The target is a tyrosine-specific protein phosphatase domain-containing protein from Chlamydomonadales, possibly a single domain of it: MSCKADAKYNFGRASEHDEIVYGAARPGAASQRCFNPDDKVTVPEVEEWAAFMSGHGIARVISLLSESEVGTYVQPPTDTLATLFKRAVLVDAKAPGAVDTLVSELKGAVDTGEKVVVHCWGGGGRTGVALAAWLVRHHGLTPAAAAEQVESYAKAQGASRRADVSQLQGFLGASA

The starting design is a 63-residue minibinder: MYEQALEYLKGYSESQRQRAFELAQQFIKENASDYDPDDMEEMFNYLWKLYAKEIAEAEAAAQ

Structure prediction before any mutation:
Amino acid sequence: MSCKADAKYNFGRASEHDEIVYGAARPGAASQRCFNPDDKVTVPEVEEWAAFMSGHGIARVISLLSESEVGTYVQPPTDTLATLFKRAVLVDAKAPGAVDTLVSELKGAVDTGEKVVVHCWGGGGRTGVALAAWLVRHHGLTPAAAAEQVESYAKAQGASRRADVSQLQGFLGASA
Amino acid sequence: MYEQALEYLKGYSESQRQRAFELAQQFIKENASDYDPDDMEEMFNYLWKLYAKEIAEAEAAAQ
């Protein structure tokens, strides 16, 4: 019952509404690691994830990892990814104005035609909410329709996302 | 994943394990919305091990 996704790294396109925005699990998620304090995710494991993303045409990365989650890496993943992608940024999903920051980054990707992946830990919860917020703010869907689109479109691709409507409404309402 | 955590935690005292368990529970309580259930279990087990290590290091440093 913990089979998260058939797609590698829980990778998949966000919706039918554009070909630019994607979701995924964290760098290193495909590893069979015994997740221990003394055995952090290595730079080569982040590079392996980056090669997968680049192979799918991804040019930009938005990371939603928390400070605690960043601490599971030998070095912050965005430091590594910034050397491999046109743009790699960390967005604190709990900060005031996070939705505005996220939407601005995604709009930048769309305006330049550069594919962007949004990831959190598992690629399901925070990623799902972020992708749904994009659909609301940029594509004009209602929160309920956006959540349903993100969840069903992911499932059709072998990915797994959960865009809780209450969490989504909270995220959308937490503007700066 | 719980069973793997118990194997790692054998290197710590029962008191250290229990205190670390409580800290990991608190973290998950405060951050529950960030995690799907399977991710929550993974993060809990990681933090349980991390906090046990930190508690043991602090006790060793106090000697």

The site is built largely from target loops. Cys34, Phe35, Asn36 and Pro37 form a partly nonpolar stretch that meets binder helices 1 and 3, and target Trp121 also lies against helix 3. Helix 2 and the loop after it face the target's Ser68, Glu69 and the basic residues Lys94, Arg126 and Arg162. All structures and binding changes here are computed predictions, not laboratory measurements. Each round is compared with the parent, meaning the best design so far.

Round 1 tries p.Gln4Asn, and predicted affinity stays level with the parent. In helix 1, Gln4 rests against target Cys34 and hydrogen-bonds to target Asn36. Asparagine, one carbon shorter, keeps only the Cys34 contact, which suggests that the hydrogen bond contributes little. The starting design remains the parent.

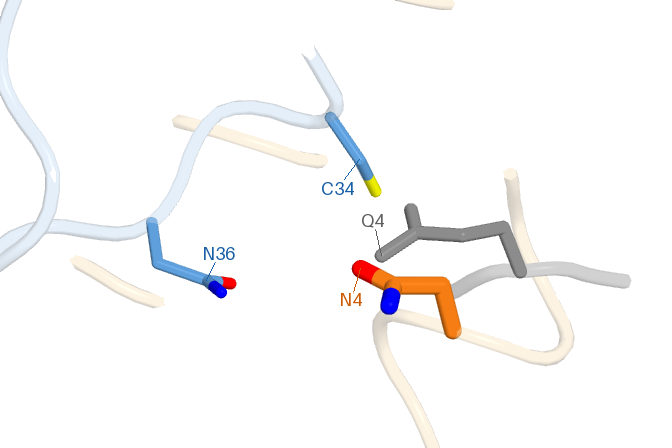
The p.Gln4Asn edit beside target Cys34 and Asn36, with the old side chain gray, the new one orange and target residues blue. These views use one predicted model apiece and draw its polar contacts as dashes; the text counts only contacts that most of the models share.

In round 2, the p.Tyr35Glu + p.Lys49Asn variant is predicted to bind less tightly than the parent. The binder's loop residue Tyr35 touches and hydrogen-bonds to target Glu69, while Lys49 in helix 3 engages target Phe35, Asn36 and Pro37. The variant cannot be placed reliably on the target. Glutamate may repel Glu69 and asparagine may be too short, but their effects cannot be separated.

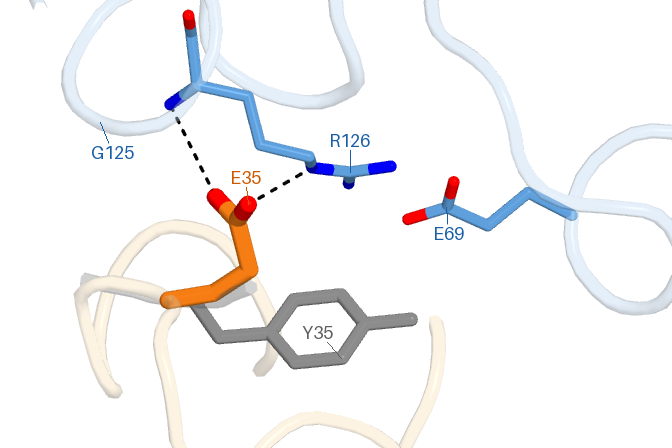
The p.Tyr35Glu edit with target Glu69, Gly125 and Arg126.

Round 3's sequence, containing p.Gln4Thr, is expected to bind about as tightly as the parent. Threonine keeps neither of glutamine's contacts, and binder Asp39 loses its salt bridge to target Lys4. Position 4 again looks tolerant, but the parent stays.

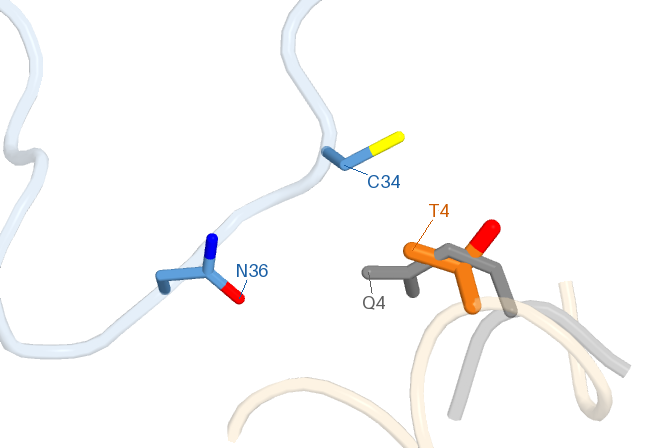
The p.Gln4Thr edit with target Cys34 and Asn36.

Round 4 makes p.Glu42Gln, and predicted affinity rises above the parent's. In helix 3, Glu42 forms a salt bridge with target Arg26 and lies against target Phe35 and Trp121. Glutamine keeps the Phe35 contact and a hydrogen bond to Trp121, and adds one to the backbone of target Arg33. The Arg26 bridge goes, as does the one from binder Asp39 to target Lys4. A neutral amide may be easier to bury beside aromatic rings than a charge. This edit is carried forward.

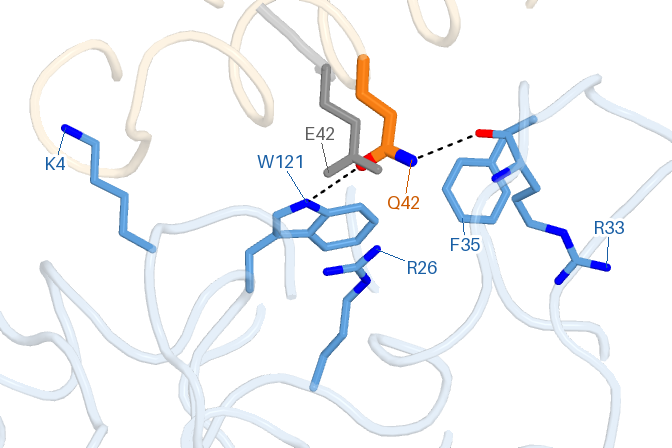
The p.Glu42Gln edit with target Lys4, Arg26, Arg33, Phe35 and Trp121.

In round 5, the p.Asp36His + p.Tyr46Glu variant is modelled as binding far less tightly. The parent's loop residue Asp36 only grazes target Ser2, whereas Tyr46 in helix 3 contacts target Phe35, Asn36 and Thr72 and hydrogen-bonds to the Gly71 backbone. No dependable complex emerges. Trading that well-surrounded ring for a charge is a plausible cause, though neither edit is tested alone.

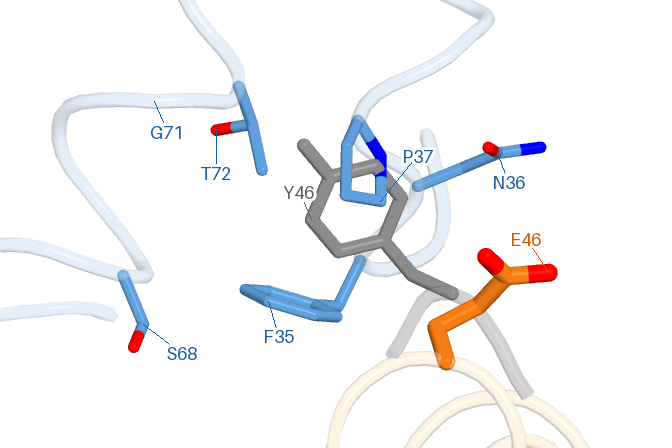
The p.Tyr46Glu edit with target Phe35, Asn36, Pro37, Ser68, Gly71 and Thr72.

Round 6's sequence, containing p.Met43Arg, is predicted to bind far more loosely. Met43 in helix 3 lies against target Trp121, and with arginine the binder's placement becomes uncertain. Arginine can stack on tryptophan, but this spot probably lacks the room or the water that its charged end needs.

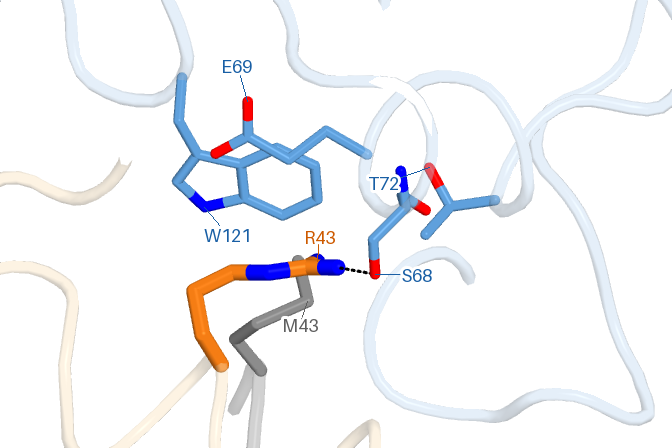
The p.Met43Arg edit with target Ser68, Glu69, Thr72 and Trp121.

Round 7 tries p.Asp36Asn, and computed affinity sinks below the parent's. This loop residue exchanges a glancing contact with target Ser2 for one with target Arg162. Binder Met43 gains contact with target Glu69, but binder Gln4 and Gln42 lose their hydrogen bonds to target Asn36 and Arg33, respectively. Since Asp36 pairs with Arg162 in the starting design, its charge may help even without steady contact.

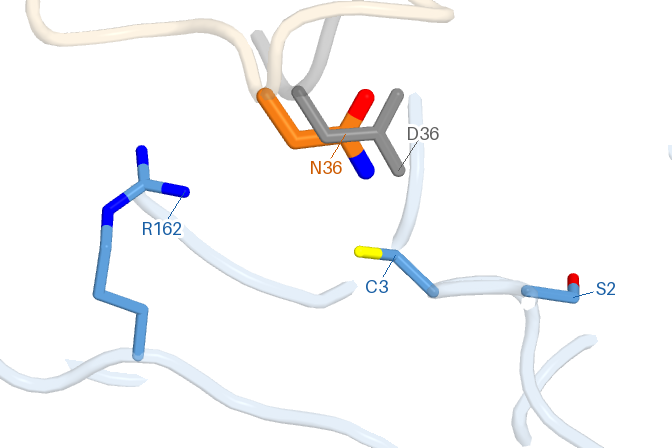
The p.Asp36Asn edit with target Ser2, Cys3 and Arg162.

In round 8, the p.Tyr8Trp variant is expected to bind about as tightly as the parent. Either ring reaches from helix 1 to cover target Asn36 and Pro37. The larger one finds no new partner, and tyrosine stays.

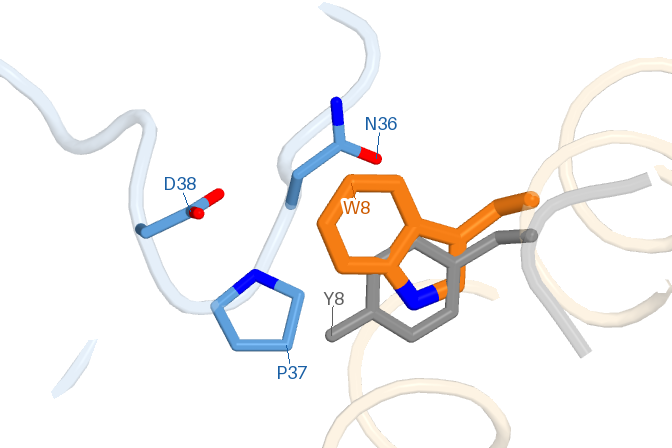
The p.Tyr8Trp edit with target Asn36, Pro37 and Asp38.

Round 9's sequence, containing p.Asp34Asn, is predicted to bind more loosely. Asp34 in helix 2 forms salt bridges with target Lys94 and Arg126. Asparagine still touches Arg126 but makes neither bridge, and binder Gln42 loses its bond to target Arg33. The two side chains are nearly the same shape, so charge is the likely difference.

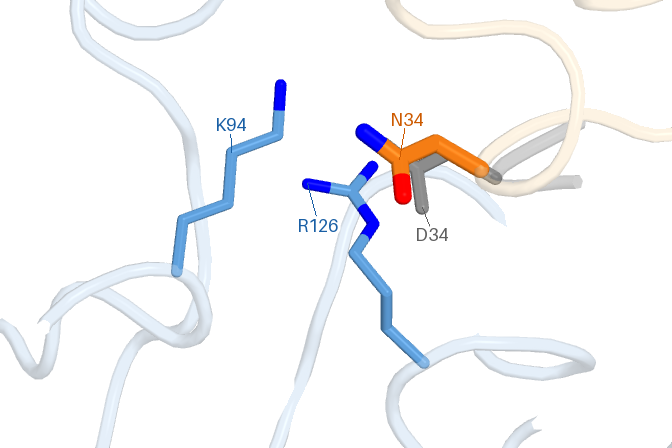
The p.Asp34Asn edit with target Lys94 and Arg126.

Round 10 makes p.Lys49Met, and predicted affinity climbs above the parent's. Lys49 hydrogen-bonds to the target's Phe35 backbone and Asn36, and touches Pro37. Methionine simply nestles against Asn36 and Pro37. Nearby, binder Tyr8 gains a hydrogen bond to target Asp38 and binder Tyr46 reaches Pro37, although binder Gln4, Gln42 and Lys53 each lose a contact. A flexible, nonpolar chain seems to suit this surface better than a charged one. The edit joins p.Glu42Gln in the parent.

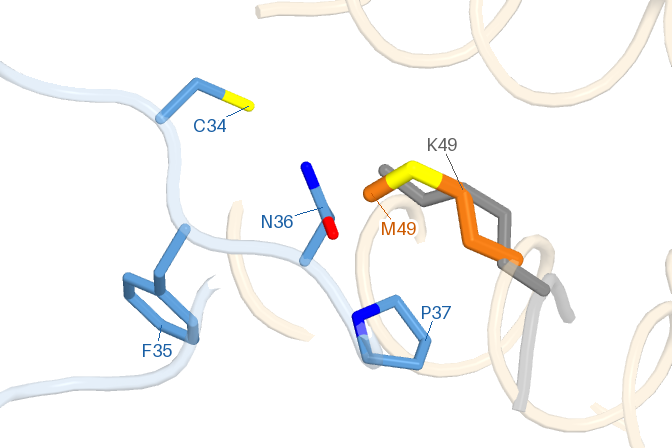
The p.Lys49Met edit with target Cys34, Phe35, Asn36 and Pro37.

In round 11, the p.Met49Gln variant is modelled as binding less tightly. Glutamine keeps the contacts with target Asn36 and Pro37 and restores a hydrogen bond to the target's Phe35 backbone. A polar group must shed water to enter an interface, and that bond may not repay the cost.

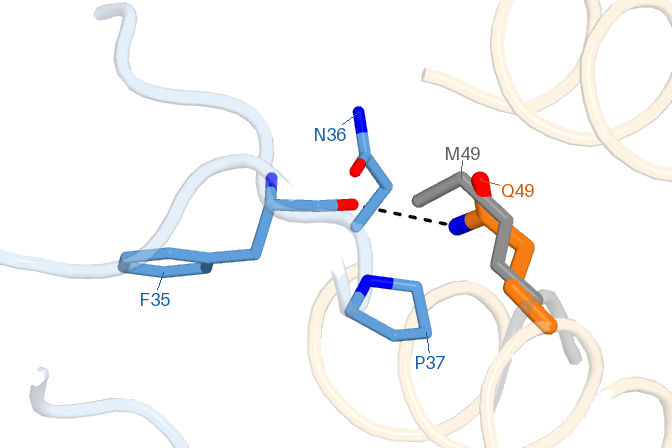
The p.Met49Gln edit with target Phe35, Asn36 and Pro37.

Round 12's sequence, containing p.Ser33Glu, has essentially unchanged predicted affinity. In helix 2, Ser33 makes a backbone hydrogen bond to target Arg162. Glutamate instead touches target Gln167, and binder Asn31 loses its bond to target Lys94. These changes may roughly cancel, and serine stays.

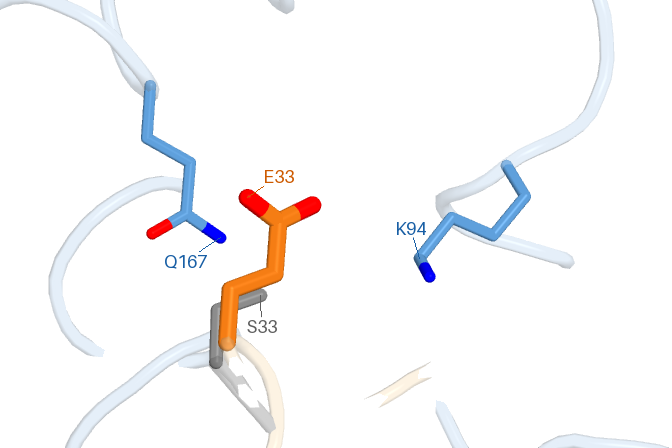
The p.Ser33Glu edit with target Lys94 and Gln167.

Round 13 tries p.Asp39Tyr, and computed affinity falls far below the parent's. In this parent, Asp39 of helix 3 again pairs with target Lys4 and rests on target Trp121. The variant has no trustworthy bound arrangement. Because earlier rounds lose the Lys4 bridge without apparent harm, crowding by the ring may matter more than that bridge.

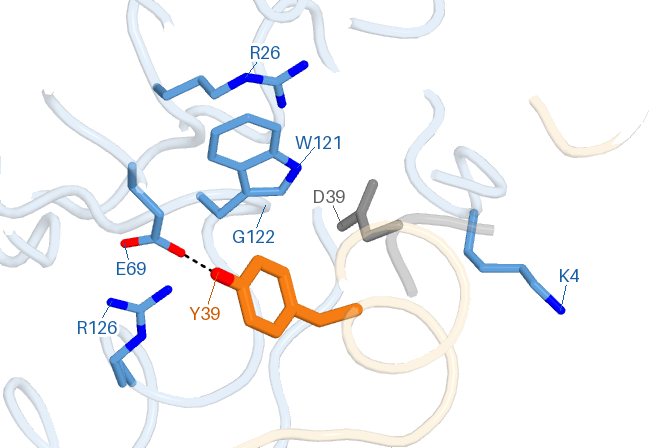
The p.Asp39Tyr edit with target Lys4, Arg26, Glu69, Trp121, Gly122 and Arg126.

In round 14, the p.Met49Trp variant is predicted to bind far less tightly. Tryptophan keeps target Pro37 but loses target Asn36. Binder Gln4, Gln42 and Tyr46 also lose contacts with target Cys34, Arg26 and Asn36, respectively, while binder Met43 gains one with target Glu69. Such scattered changes suggest that the bulky ring shifts the whole binder.

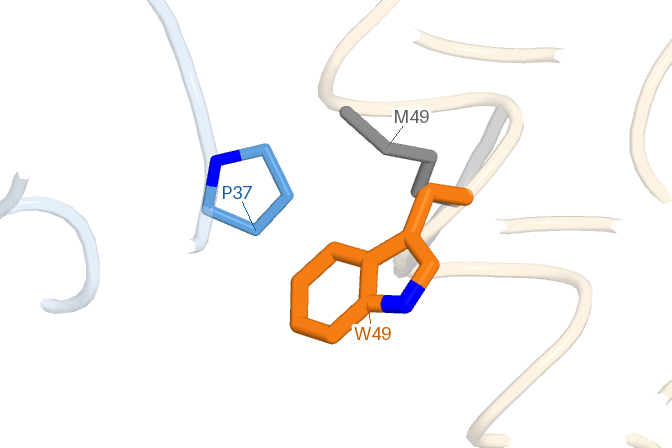
The p.Met49Trp edit with target Pro37, the old binder laid onto the new pose.

Round 15's sequence, containing p.Phe27Tyr + p.Met40Ala, is expected to bind more tightly. In helix 2, Tyr27 keeps phenylalanine's contact with target Ser68 and adds a hydrogen bond to target Ser66. Position 40 in helix 3 has no lasting target contact before or after. The new hydroxyl is the visible explanation, but alanine favors helices and could help indirectly, so neither edit can take sole credit. Both are carried forward.

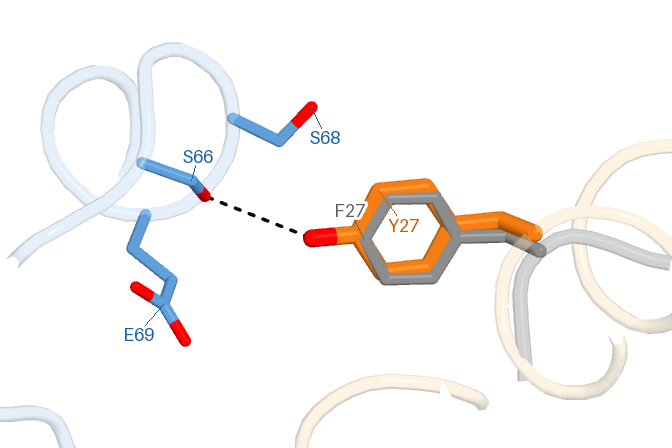
The p.Phe27Tyr edit with target Ser66, Ser68 and Glu69.

Round 16 makes p.Met1Tyr, and predicted affinity drops far below the parent's. Met1, at the binder's amino terminus, lies against target Cys34, which tyrosine only brushes. Elsewhere, binder Asp38 gains a contact with target Ser2. These small changes do not explain so large a loss.

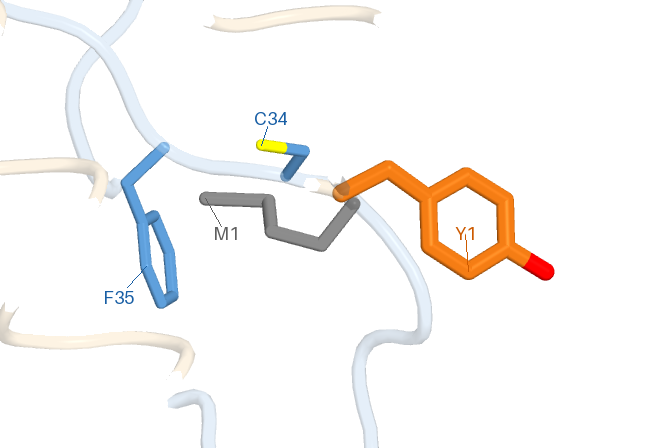
The p.Met1Tyr edit with target Cys34 and Phe35.

In round 17, the p.Asp34Ala variant is modelled as binding less tightly. Alanine touches target Arg126 and hydrogen-bonds to it through the backbone, but both salt bridges vanish. Binder Met1 and Met43 gain contacts, while binder Gln42 lets go of target Arg26 and Phe35. As with asparagine, the missing charge is the likely cause.

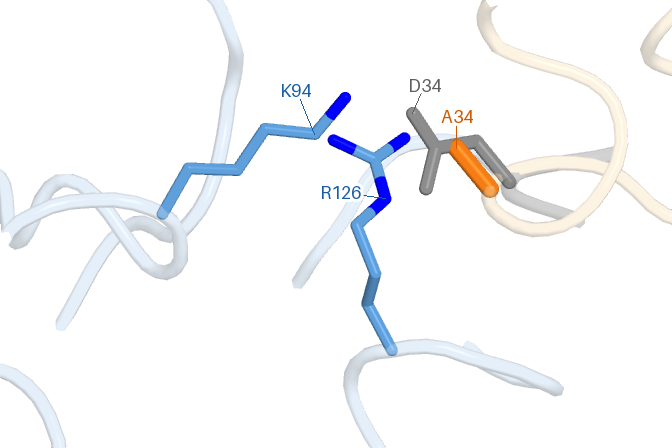
The p.Asp34Ala edit with target Lys94 and Arg126.

The best design overall carries p.Phe27Tyr + p.Met40Ala + p.Glu42Gln + p.Lys49Met. Its interface is modelled with confidence, and its predicted binding is far better than the start's. Its sequence is: MYEQALEYLKGYSESQRQRAFELAQQYIKENASDYDPDDAEQMFNYLWMLYAKEIAEAEAAAQ

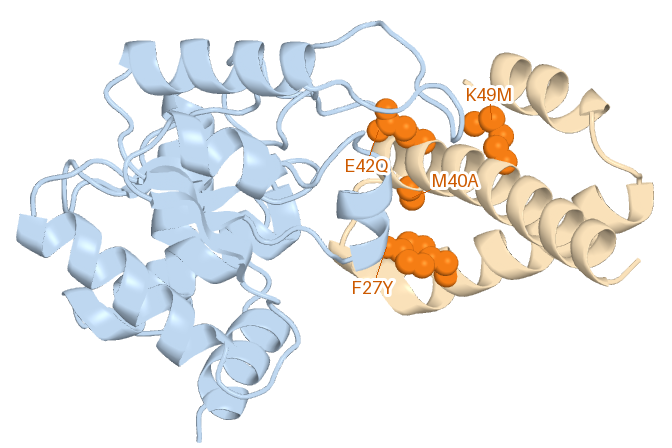
The whole final complex, with the target pale blue, the binder pale orange and side chains that differ from the start as orange spheres.

Against this target, the predictions favor a mostly uncharged face on binder helix 3: Gln42 between target Phe35 and Trp121, Met43 on Trp121, and a slim, nonpolar Met49 over target Asn36 and Pro37. Binder Tyr46 and Tyr35 make several contacts and look worth keeping, though each is changed only in a pair. Likewise, binder Tyr27 near target Ser66 is supported only together with Ala40. Toward the target's Lys94, Arg126 and Arg162, the predictions prefer negative charge at binder positions 34 and 36. Binder position 4 tolerates smaller polar residues, and position 8 accepts either tyrosine or tryptophan. The binder changes most clearly disfavored are arginine at 43 and bulky rings at 1, 39 and 49, with a smaller penalty for a polar residue at 49.